Researcher: The target is a bacterial Fe2OG dioxygenase domain-containing protein: MYYLMGISLEEKIKKNFNLENSFDQVIINEYEPGQGISNHIDCVSCFEDIIISVSLLSSCVMQFSKDREQQEILLQPRSLLLLSGEARYHWKHGIKAVKNDKWSDTIIPRKRRISITFRKIKE

The starting antibody Fv, with heavy (HC) and light (LC) chains each numbered sequentially, is: VH: EVQLQQSGPELVKPGASVKMSCKASGYTFTKHDIHWVKQKPGQGLEWIGFIVPKDGITKYNEKFKGKATLTSDKSSSTAYMELSSLTSKDSAVYYCARLRPMSKANSYWGQGTTLTVSS VL: DVLMTQTPLSLPVSLGDQASISCRSSQSLLNVDGYYILEWYLQKPGQSPKLLIYKASNRASGVPDRFSGSGSGTDFTLKISRVEAEDLGVYYCFQDYDFPFTFGGGTKLEIK

This is the structural model for those sequences.
């Protein structure tokens, strides 16, 4: 049991999703209630096609927008988000700077949240 | 050495379509997006869109949606742009480019393809 | 759309002069990673554009140190400390921060 937890997070991700590429950038972001990140698409020319973000500690609602369409995803603690294809290149993603999320008619208070993002810098 | 070699000049009539090419060499074609840029004679540069050769994903400047169609062929390491329903406003030099990554200090541009639409 | 406004449109100089070109964006170009997503290109007559400056202030490979970029937020400047004949052409600022990607209108650097 303890030895399975010793596998690096990156190696576990590559194994579970059959990814051939190594990631060479890891970003750790901390969010307090009321903090967010503006809607964006990660630089097309800077990073390769797959971006992975792992959520820790608490949940938040992530916004996805494309043209006039909007979608929301609840990012639960210990969850993994993989962005590829249309989600990587067409949909802006962000987190509203609010203290509470509304999800399925429920109010979810924001708490301290950690994200770990894996990207491969284009060479 | 990274190179983007574009197809030769085109002279076409209004209403026609044209397909121009951008052959890449010196790097792994599927690892980089290819951008297309328009430059009318004596004028500035205008971004058309990009293609990701690995999976064929494209993104267009809204001004060129319906006008430009971007494709690529992995086996020949070639990107293509087709322009449809040509008018004199489409006369320009068209560039393909591999824009710089975040950590590297170079971009690579083709030599340009001159398109003349004449009635 | 992010509007990129360059001034001046034309900049006549004598060889050896200092030149300064301004680029203003209609919104901040500070990305989520903390960089200004702003580039400068030079297009010499009959040639494709060539990258001079990236991330607002970093020189591209092989670019002489007489070229320098500066600025933040929405205001960016390209300076040439001593203009040489090979520097003549049209300079463009470019943002690939938000879609659609946009160029400034260009500044023609030419001999008086």
């Amino acid at each position: 049991m303890y030895y399975l937890m010793g596998i690096s997070l990156e190696e576990k991700i590559k194994k579970n999703f059959n990814l051939e590429n190594s990631f060479d950038q890891v970003i750790i972001n901390e969010y307090e209630p009321g903090q967010g990140i503006s809607n964006h698409i990660d630089c097309v020319s800077c990073f390769e096609d797959i971006i992975i973000s792992v959520s820790l500690l608490s949940s938040c609602v992530m916004q996805f927008s494309k043209d006039r369409e909007q979608q929301e995803i609840l990012l639960q603690p210990r969850s993994l988000l993989l962005l590829s294809g249309e989600a990587r290149y067409h949909w802006k993603h962000g987190i509203k700077a609010v203290k509470n999320d509304k999800w399925s008619d429920t109010i979810i208070p924001r708490k301290r949240r950690i994200s770990i993002t894996f990207r491969k810098i284009k060479e | 050495e990274v190179q983007l070699q574009q197809s030769g000049p085109e002279l076409v009539k209004p209403g026609a379509s044209v397909k121009m090419s951008c052959k890449a060499s010196g790097y792994t074609f599927t690892k980089h997006d290819i951008h297309w840029v328009k430059q009318k004679p004596g004028q500035g540069l205008e971004w058309i869109g990009f293609i990701v050769p690995k999976d064929g994903i494209t993104k267009y400047n809204e001004k060129f949606k319906g006008k430009a169609t971007l494709t690529s062929d992995k086996s020949s390491s070639t990107a293509y742009m087709e322009l449809s329903s040509l008018t004199s406003k489409d006369s320009a030099v068209y560039y393909c480019a591999r824009l710089r990554p975040m950590s590297k200090a170079n971009s690579y541009w083709g030599q340009g393809t001159t398109l003349t639409v004449s009635s | 759309d992010v509007l990129m406004t360059q001034t001046p449109l034309s900049l006549p100089v004598s060889l050896g002069d200092q030149a300064s070109i301004s680029c203003r964006s209609s919104q901040s170009l500070l990305n989520v990673d903390g960089y200004y997503i702003l580039e400068w290109y030079l297009q010499k007559p009959g040639q494709s554009p060539k990258l001079l400056i990236y991330k607002a202030s970093n020189r591209a490979s092989g670019v002489p140190d007489r070229f320098s970029g500066s600025g933040s937020g929405t205001d960016f400047t390209l300076k040439i400390s001593r203009v040489e004949a090979e520097d003549l052409g049209v300079y463009y600022c470019f943002q690939d921060y938000d879609f659609p990607f946009t160029f400034g209108g260009g500044t023609k650097l030419e001999i008086k």

Modeller: All structures and binding changes here are computed predictions, not observations.

Researcher: Will HC D33->E, F50->Y and K54->S let the binder engage the target more strongly?

Modeller: No, far less strongly, by prediction. In CDR-H1, D33 packs against target V44, hydrogen-bonds to S45 and forms a salt bridge with K122. In CDR-H2, F50 lies against target V44 and Y89, while K54 pairs with target D49. The candidate has no reliable pose, so the damage cannot be traced to one mutation.

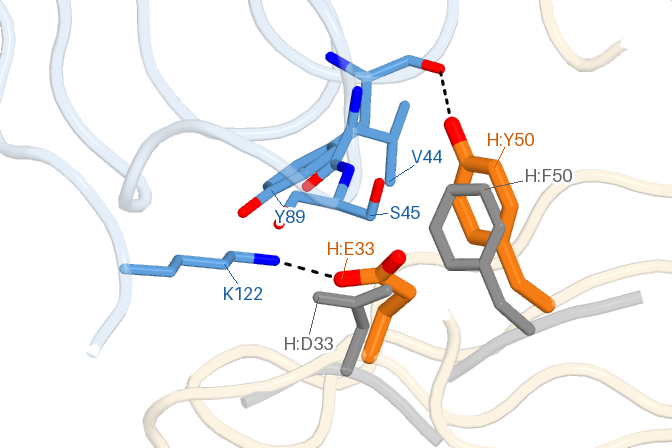
HC D33->E and F50->Y near target V44, S45, Y89 and K122, with old side chains gray, new ones orange and target residues blue. The close-ups each come from a single predicted structure, whose polar contacts are dashed; the description keeps to bonds found in a majority of the models.

Researcher: Any binding penalty from HC L99->I in CDR-H3?

Modeller: None is predicted, and no bonus either. Leucine only grazes target S45, and its isomer makes no lasting contact, so probably little is at stake. The starting design remains the running best.

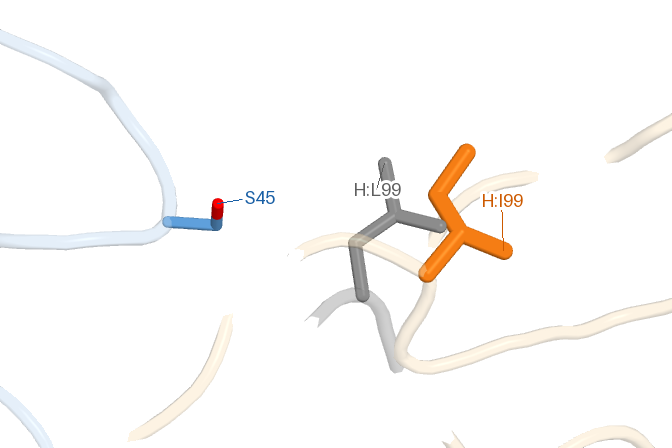
HC L99->I near target S45.

Researcher: Should HC K59->Q in CDR-H2 be considered a gain-of-binding variant?

Modeller: Yes, it gains predicted binding and becomes the running best. Lysine packs against target H90, whereas the uncharged glutamine just brushes Y89 and H90. That lighter contact does not explain the gain.

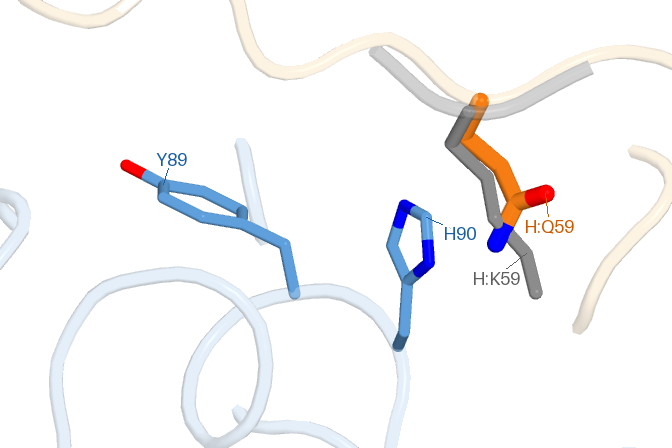
HC K59->Q beside target Y89 and H90.

Researcher: Will HC K54->L and L99->P, with LC D98->E, tighten binding?

Modeller: No, they are expected to weaken it. Leucine still touches target D49 but cannot form a salt bridge. Proline packs against target S45, and LC E98 in CDR-L3 preserves the charge pair with target K92. Meanwhile, HC D33 and H35 lose their hydrogen bonds to S45, and HC H32 leaves target K122. The missing salt bridge is a plausible cost, though it is not isolated.

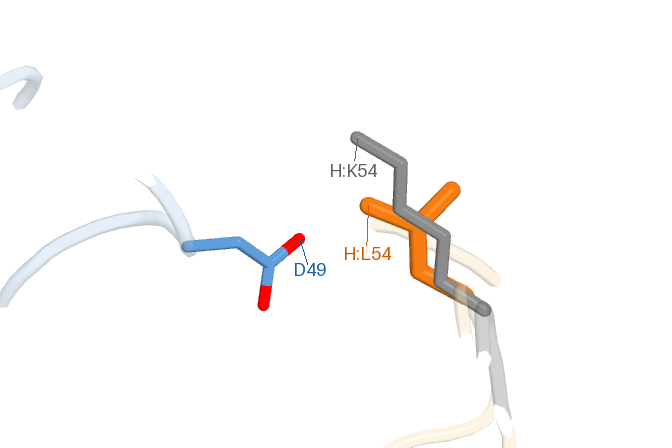
HC K54->L beside target D49.

Researcher: Is there a penalty for HC P101->T in CDR-H3?

Modeller: None; it's a predicted bonus, giving a new running best. Proline here skims target S45 and C46, while threonine packs against K122. HC R100 gains hydrogen bonds to S45, including one from its backbone, as HC D33 and H35 give up theirs and HC H32 leaves K122. Removing proline's rigid ring may let the loop settle differently.

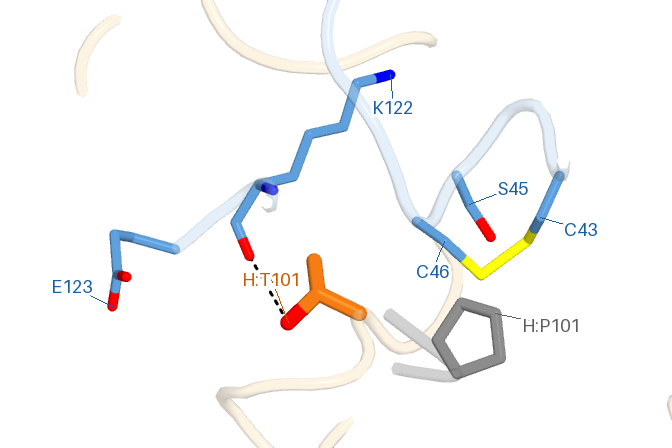
HC P101->T among target C43, S45, C46, K122 and E123.

Researcher: Does LC D96->N in CDR-L3 count as a gain of binding?

Modeller: No, it loses binding in the model. Both the acid and its neutral amide sit at the fringe of target S45. HC M102 picks up target I121, but HC R100 drops a hydrogen bond to S45. The charge may help organize neighboring loops, though the contacts leave this uncertain.

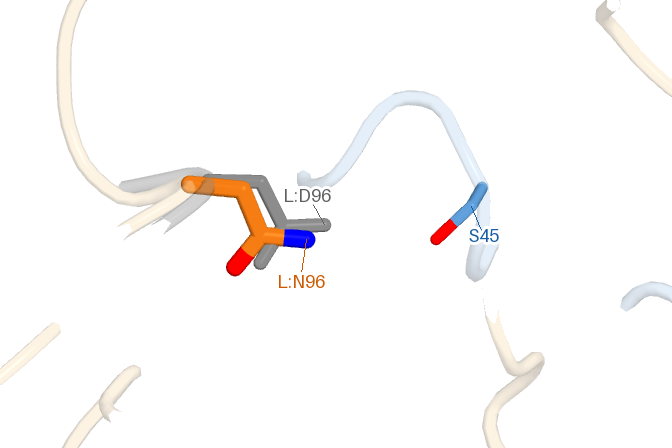
LC D96->N near target S45.

Researcher: Will LC F101->Y, also in CDR-L3, strengthen the interaction?

Modeller: No, it should bind about as strongly. Either ring makes only glancing contact with target V44, and the added hydroxyl finds no target partner. LC F99 slips off V44 without evident cost.

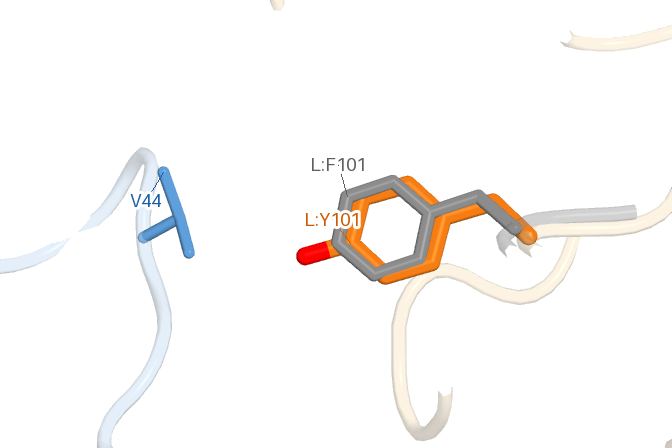
LC F101->Y near target V44.

Researcher: Any penalty from HC Q59->K and M102->G with LC Y36->D?

Modeller: Yes, a large predicted penalty. K59 regains target H90. In CDR-H3, glycine trades methionine's packing on target C46 for a backbone hydrogen bond with K122. LC position 36, in CDR-L1, has no stable target contact either way. LC D96 and F101 gain contacts with target S45 and V44 respectively, but HC R100 loses its bonds to S45 and HC D33 leaves V44. No single mutation can be blamed.

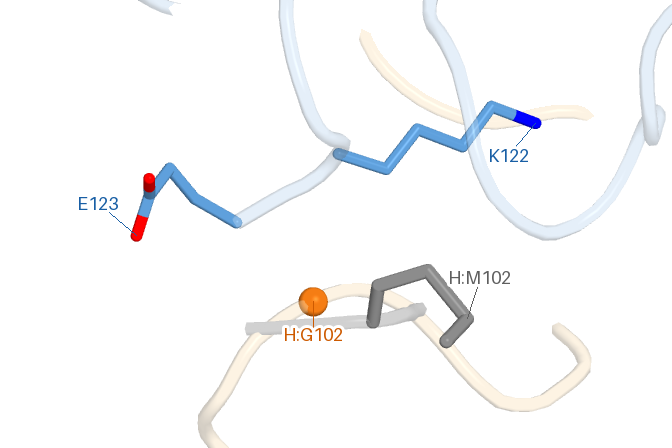
HC M102->G near target K122 and E123, with the old binder laid onto the new pose.

Researcher: Is HC T58->S in CDR-H2 a gain-of-binding variant?

Modeller: No, predicted binding is neutral. This position hydrogen-bonds to target H90 through its backbone, which serine does equally well, so the methyl group seems dispensable.

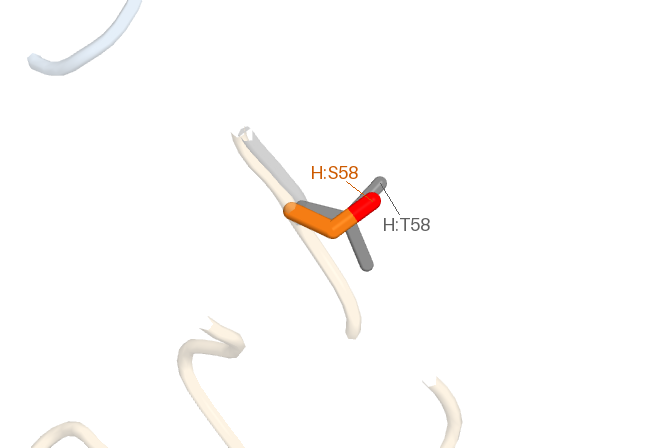
HC T58->S, with no target residue close enough to draw.

Researcher: Will HC T101->R make the binder hold on more strongly?

Modeller: No, much less strongly, the model says. Threonine rests against target K122, while arginine moves to E123, packing there and hydrogen-bonding to its backbone. HC R100 loses its bonds to target S45, and LC F99 leaves target V44. The long side chain may pull CDR-H3 out of position.

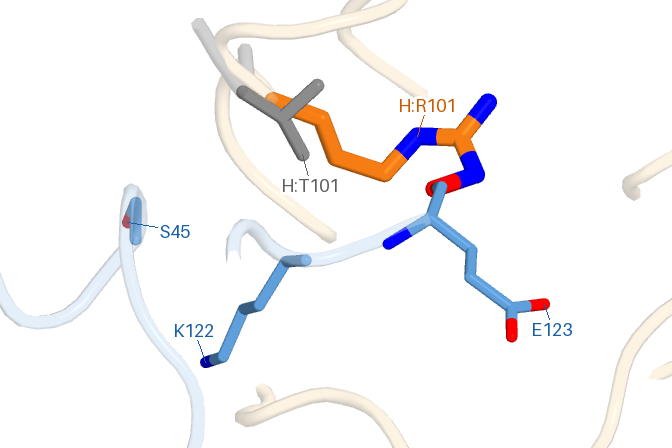
HC T101->R with target S45, K122 and E123.

Researcher: Do HC D33->Y and K54->R, with LC F99->L, carry a penalty?

Modeller: Yes, a heavy one is predicted. Tyrosine cannot reproduce D33's salt bridge with target K122. Arginine keeps the positive charge that suits target D49, and leucine shrinks the CDR-L3 side chain covering target I41 and V44. With no trustworthy pose, their new contacts are unknown.

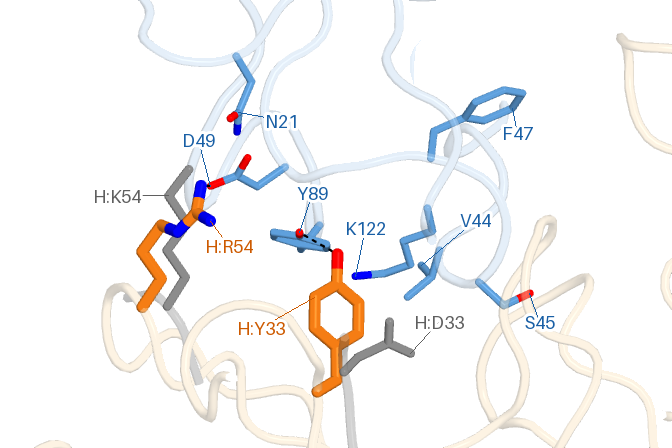
HC D33->Y and K54->R near target V44, S45, D49, Y89 and K122.

Researcher: Should LC I37->A in CDR-L1 be considered a gain?

Modeller: No, computed binding is about unchanged, and the mutation is not kept. Neither residue steadily touches the target. HC R100 loses one hydrogen bond to target S45 and HC S103 loses one to target K122, apparently harmlessly.

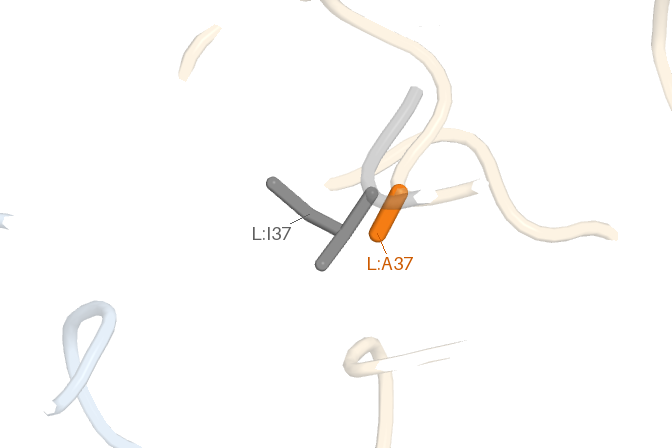
LC I37->A, with no target residue close enough to draw.

Researcher: Will HC T101->W engage the target more strongly?

Modeller: No, far less strongly in the prediction. Tryptophan packs on target E123 instead of K122. HC H32 returns to K122, but the backbone bond from HC R100 to target S45 breaks. Since arginine behaves similarly, bulk looks a likelier problem than charge.

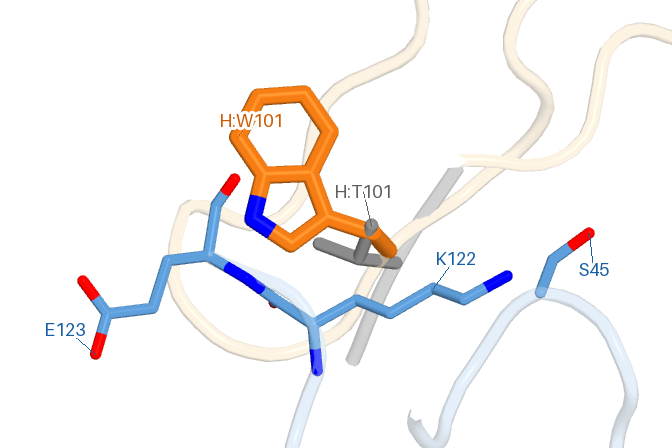
HC T101->W with target S45, K122 and E123.

Researcher: Any penalty from HC Q59->K and M102->G with LC I37->A?

Modeller: None; the model gives a bonus, and all three mutations enter the running best. K59 packs on target H90 again, and A37 makes no steady target contact. Glycine gives up packing on target C46 and lightly touches S45, C46, I121 and K122. HC T101 gains target E123, and HC S103 bonds backbone to backbone with K122, perhaps because glycine lets the loop draw closer. LC F99 leaves target V44, and HC R100 loses one bond to S45 but keeps its backbone bond.

The same HC pair fares badly with LC Y36->D, so the accompanying LC mutation matters, even without direct contact.

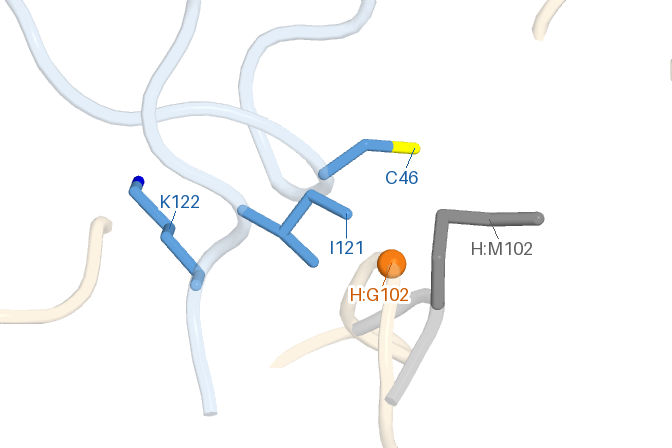
HC M102->G near target C46, I121 and K122.

Researcher: Do HC F50->I, K54->R and T101->M make a gain-of-binding variant?

Modeller: No, predicted binding falls sharply. Isoleucine loses the ring's packing on target Y89 and hardly reaches V44. Methionine gives up threonine's packing on target K122 and E123 and its hydrogen bond to K122's backbone. HC D33 stops packing on target V44 and S45, and HC R100 swaps its backbone bond to S45 for another hydrogen bond. Arginine pairs with both target E48 and D49, and HC H32 and G102 gain contacts, but these evidently do not compensate.

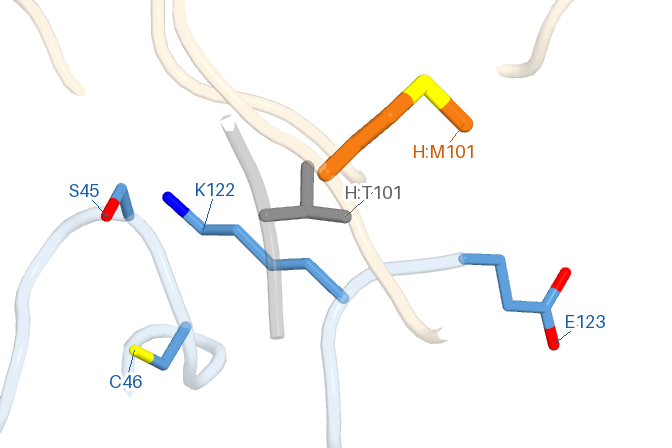
HC T101->M with target S45, C46, K122 and E123.

Researcher: Will HC D33->F, R100->V and T101->V strengthen binding?

Modeller: No, it is predicted to be far weaker. These hydrophobic replacements remove the acid that pairs with target K122, the threonine hydroxyl beside it, and the side chain of the residue whose backbone holds target S45. No dependable pose emerges, as with every candidate that replaces HC D33, though always alongside other mutations.

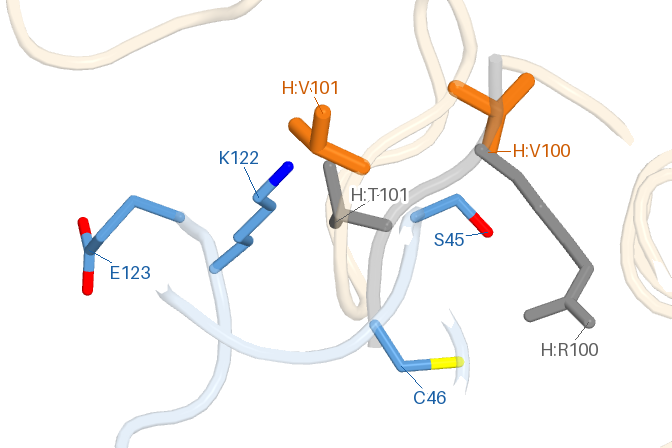
HC T101->V and R100->V near target S45, C46, K122 and E123.

Researcher: Which design is best overall?

Modeller: The one carrying HC P101->T, HC M102->G and LC I37->A, with HC K59 restored. Its modelled interface is confident, and its predicted binding is far better than the start's: VH: EVQLQQSGPELVKPGASVKMSCKASGYTFTKHDIHWVKQKPGQGLEWIGFIVPKDGITKYNEKFKGKATLTSDKSSSTAYMELSSLTSKDSAVYYCARLRTGSKANSYWGQGTTLTVSS VL: DVLMTQTPLSLPVSLGDQASISCRSSQSLLNVDGYYALEWYLQKPGQSPKLLIYKASNRASGVPDRFSGSGSGTDFTLKISRVEAEDLGVYYCFQDYDFPFTFGGGTKLEIK

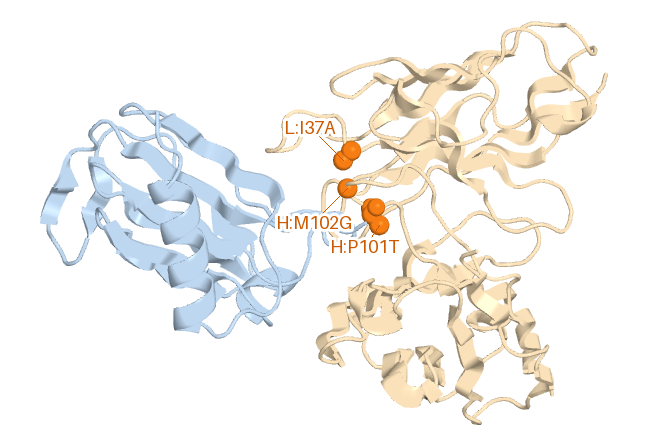
The final complex, with the target pale blue, the binder pale orange and side chains that differ from the start as orange spheres.

Researcher: What does this target want from a binder?

Modeller: The predictions favor a CDR-H3 lying close along target S45, K122 and E123, with backbone hydrogen bonds from HC R100 and S103 and a small, polar threonine at HC 101. Glycine at HC 102 suits it when combined with HC K59 and LC A37.

They also favor keeping the charge pairs, with HC D33 facing target K122, HC K54 facing D49, LC D33 facing R119 and LC D98 facing K92. Aromatic HC F50 covers target V44 and Y89, supported on Y89 by hydrophobic HC V52 and I57, while LC F99 covers target I41. These preferences rest on contacts or combined mutations.

The predictions argue against bulky residues at HC 101, neutralizing LC D96 and, less certainly, replacing HC D33 or putting aspartate at LC 36.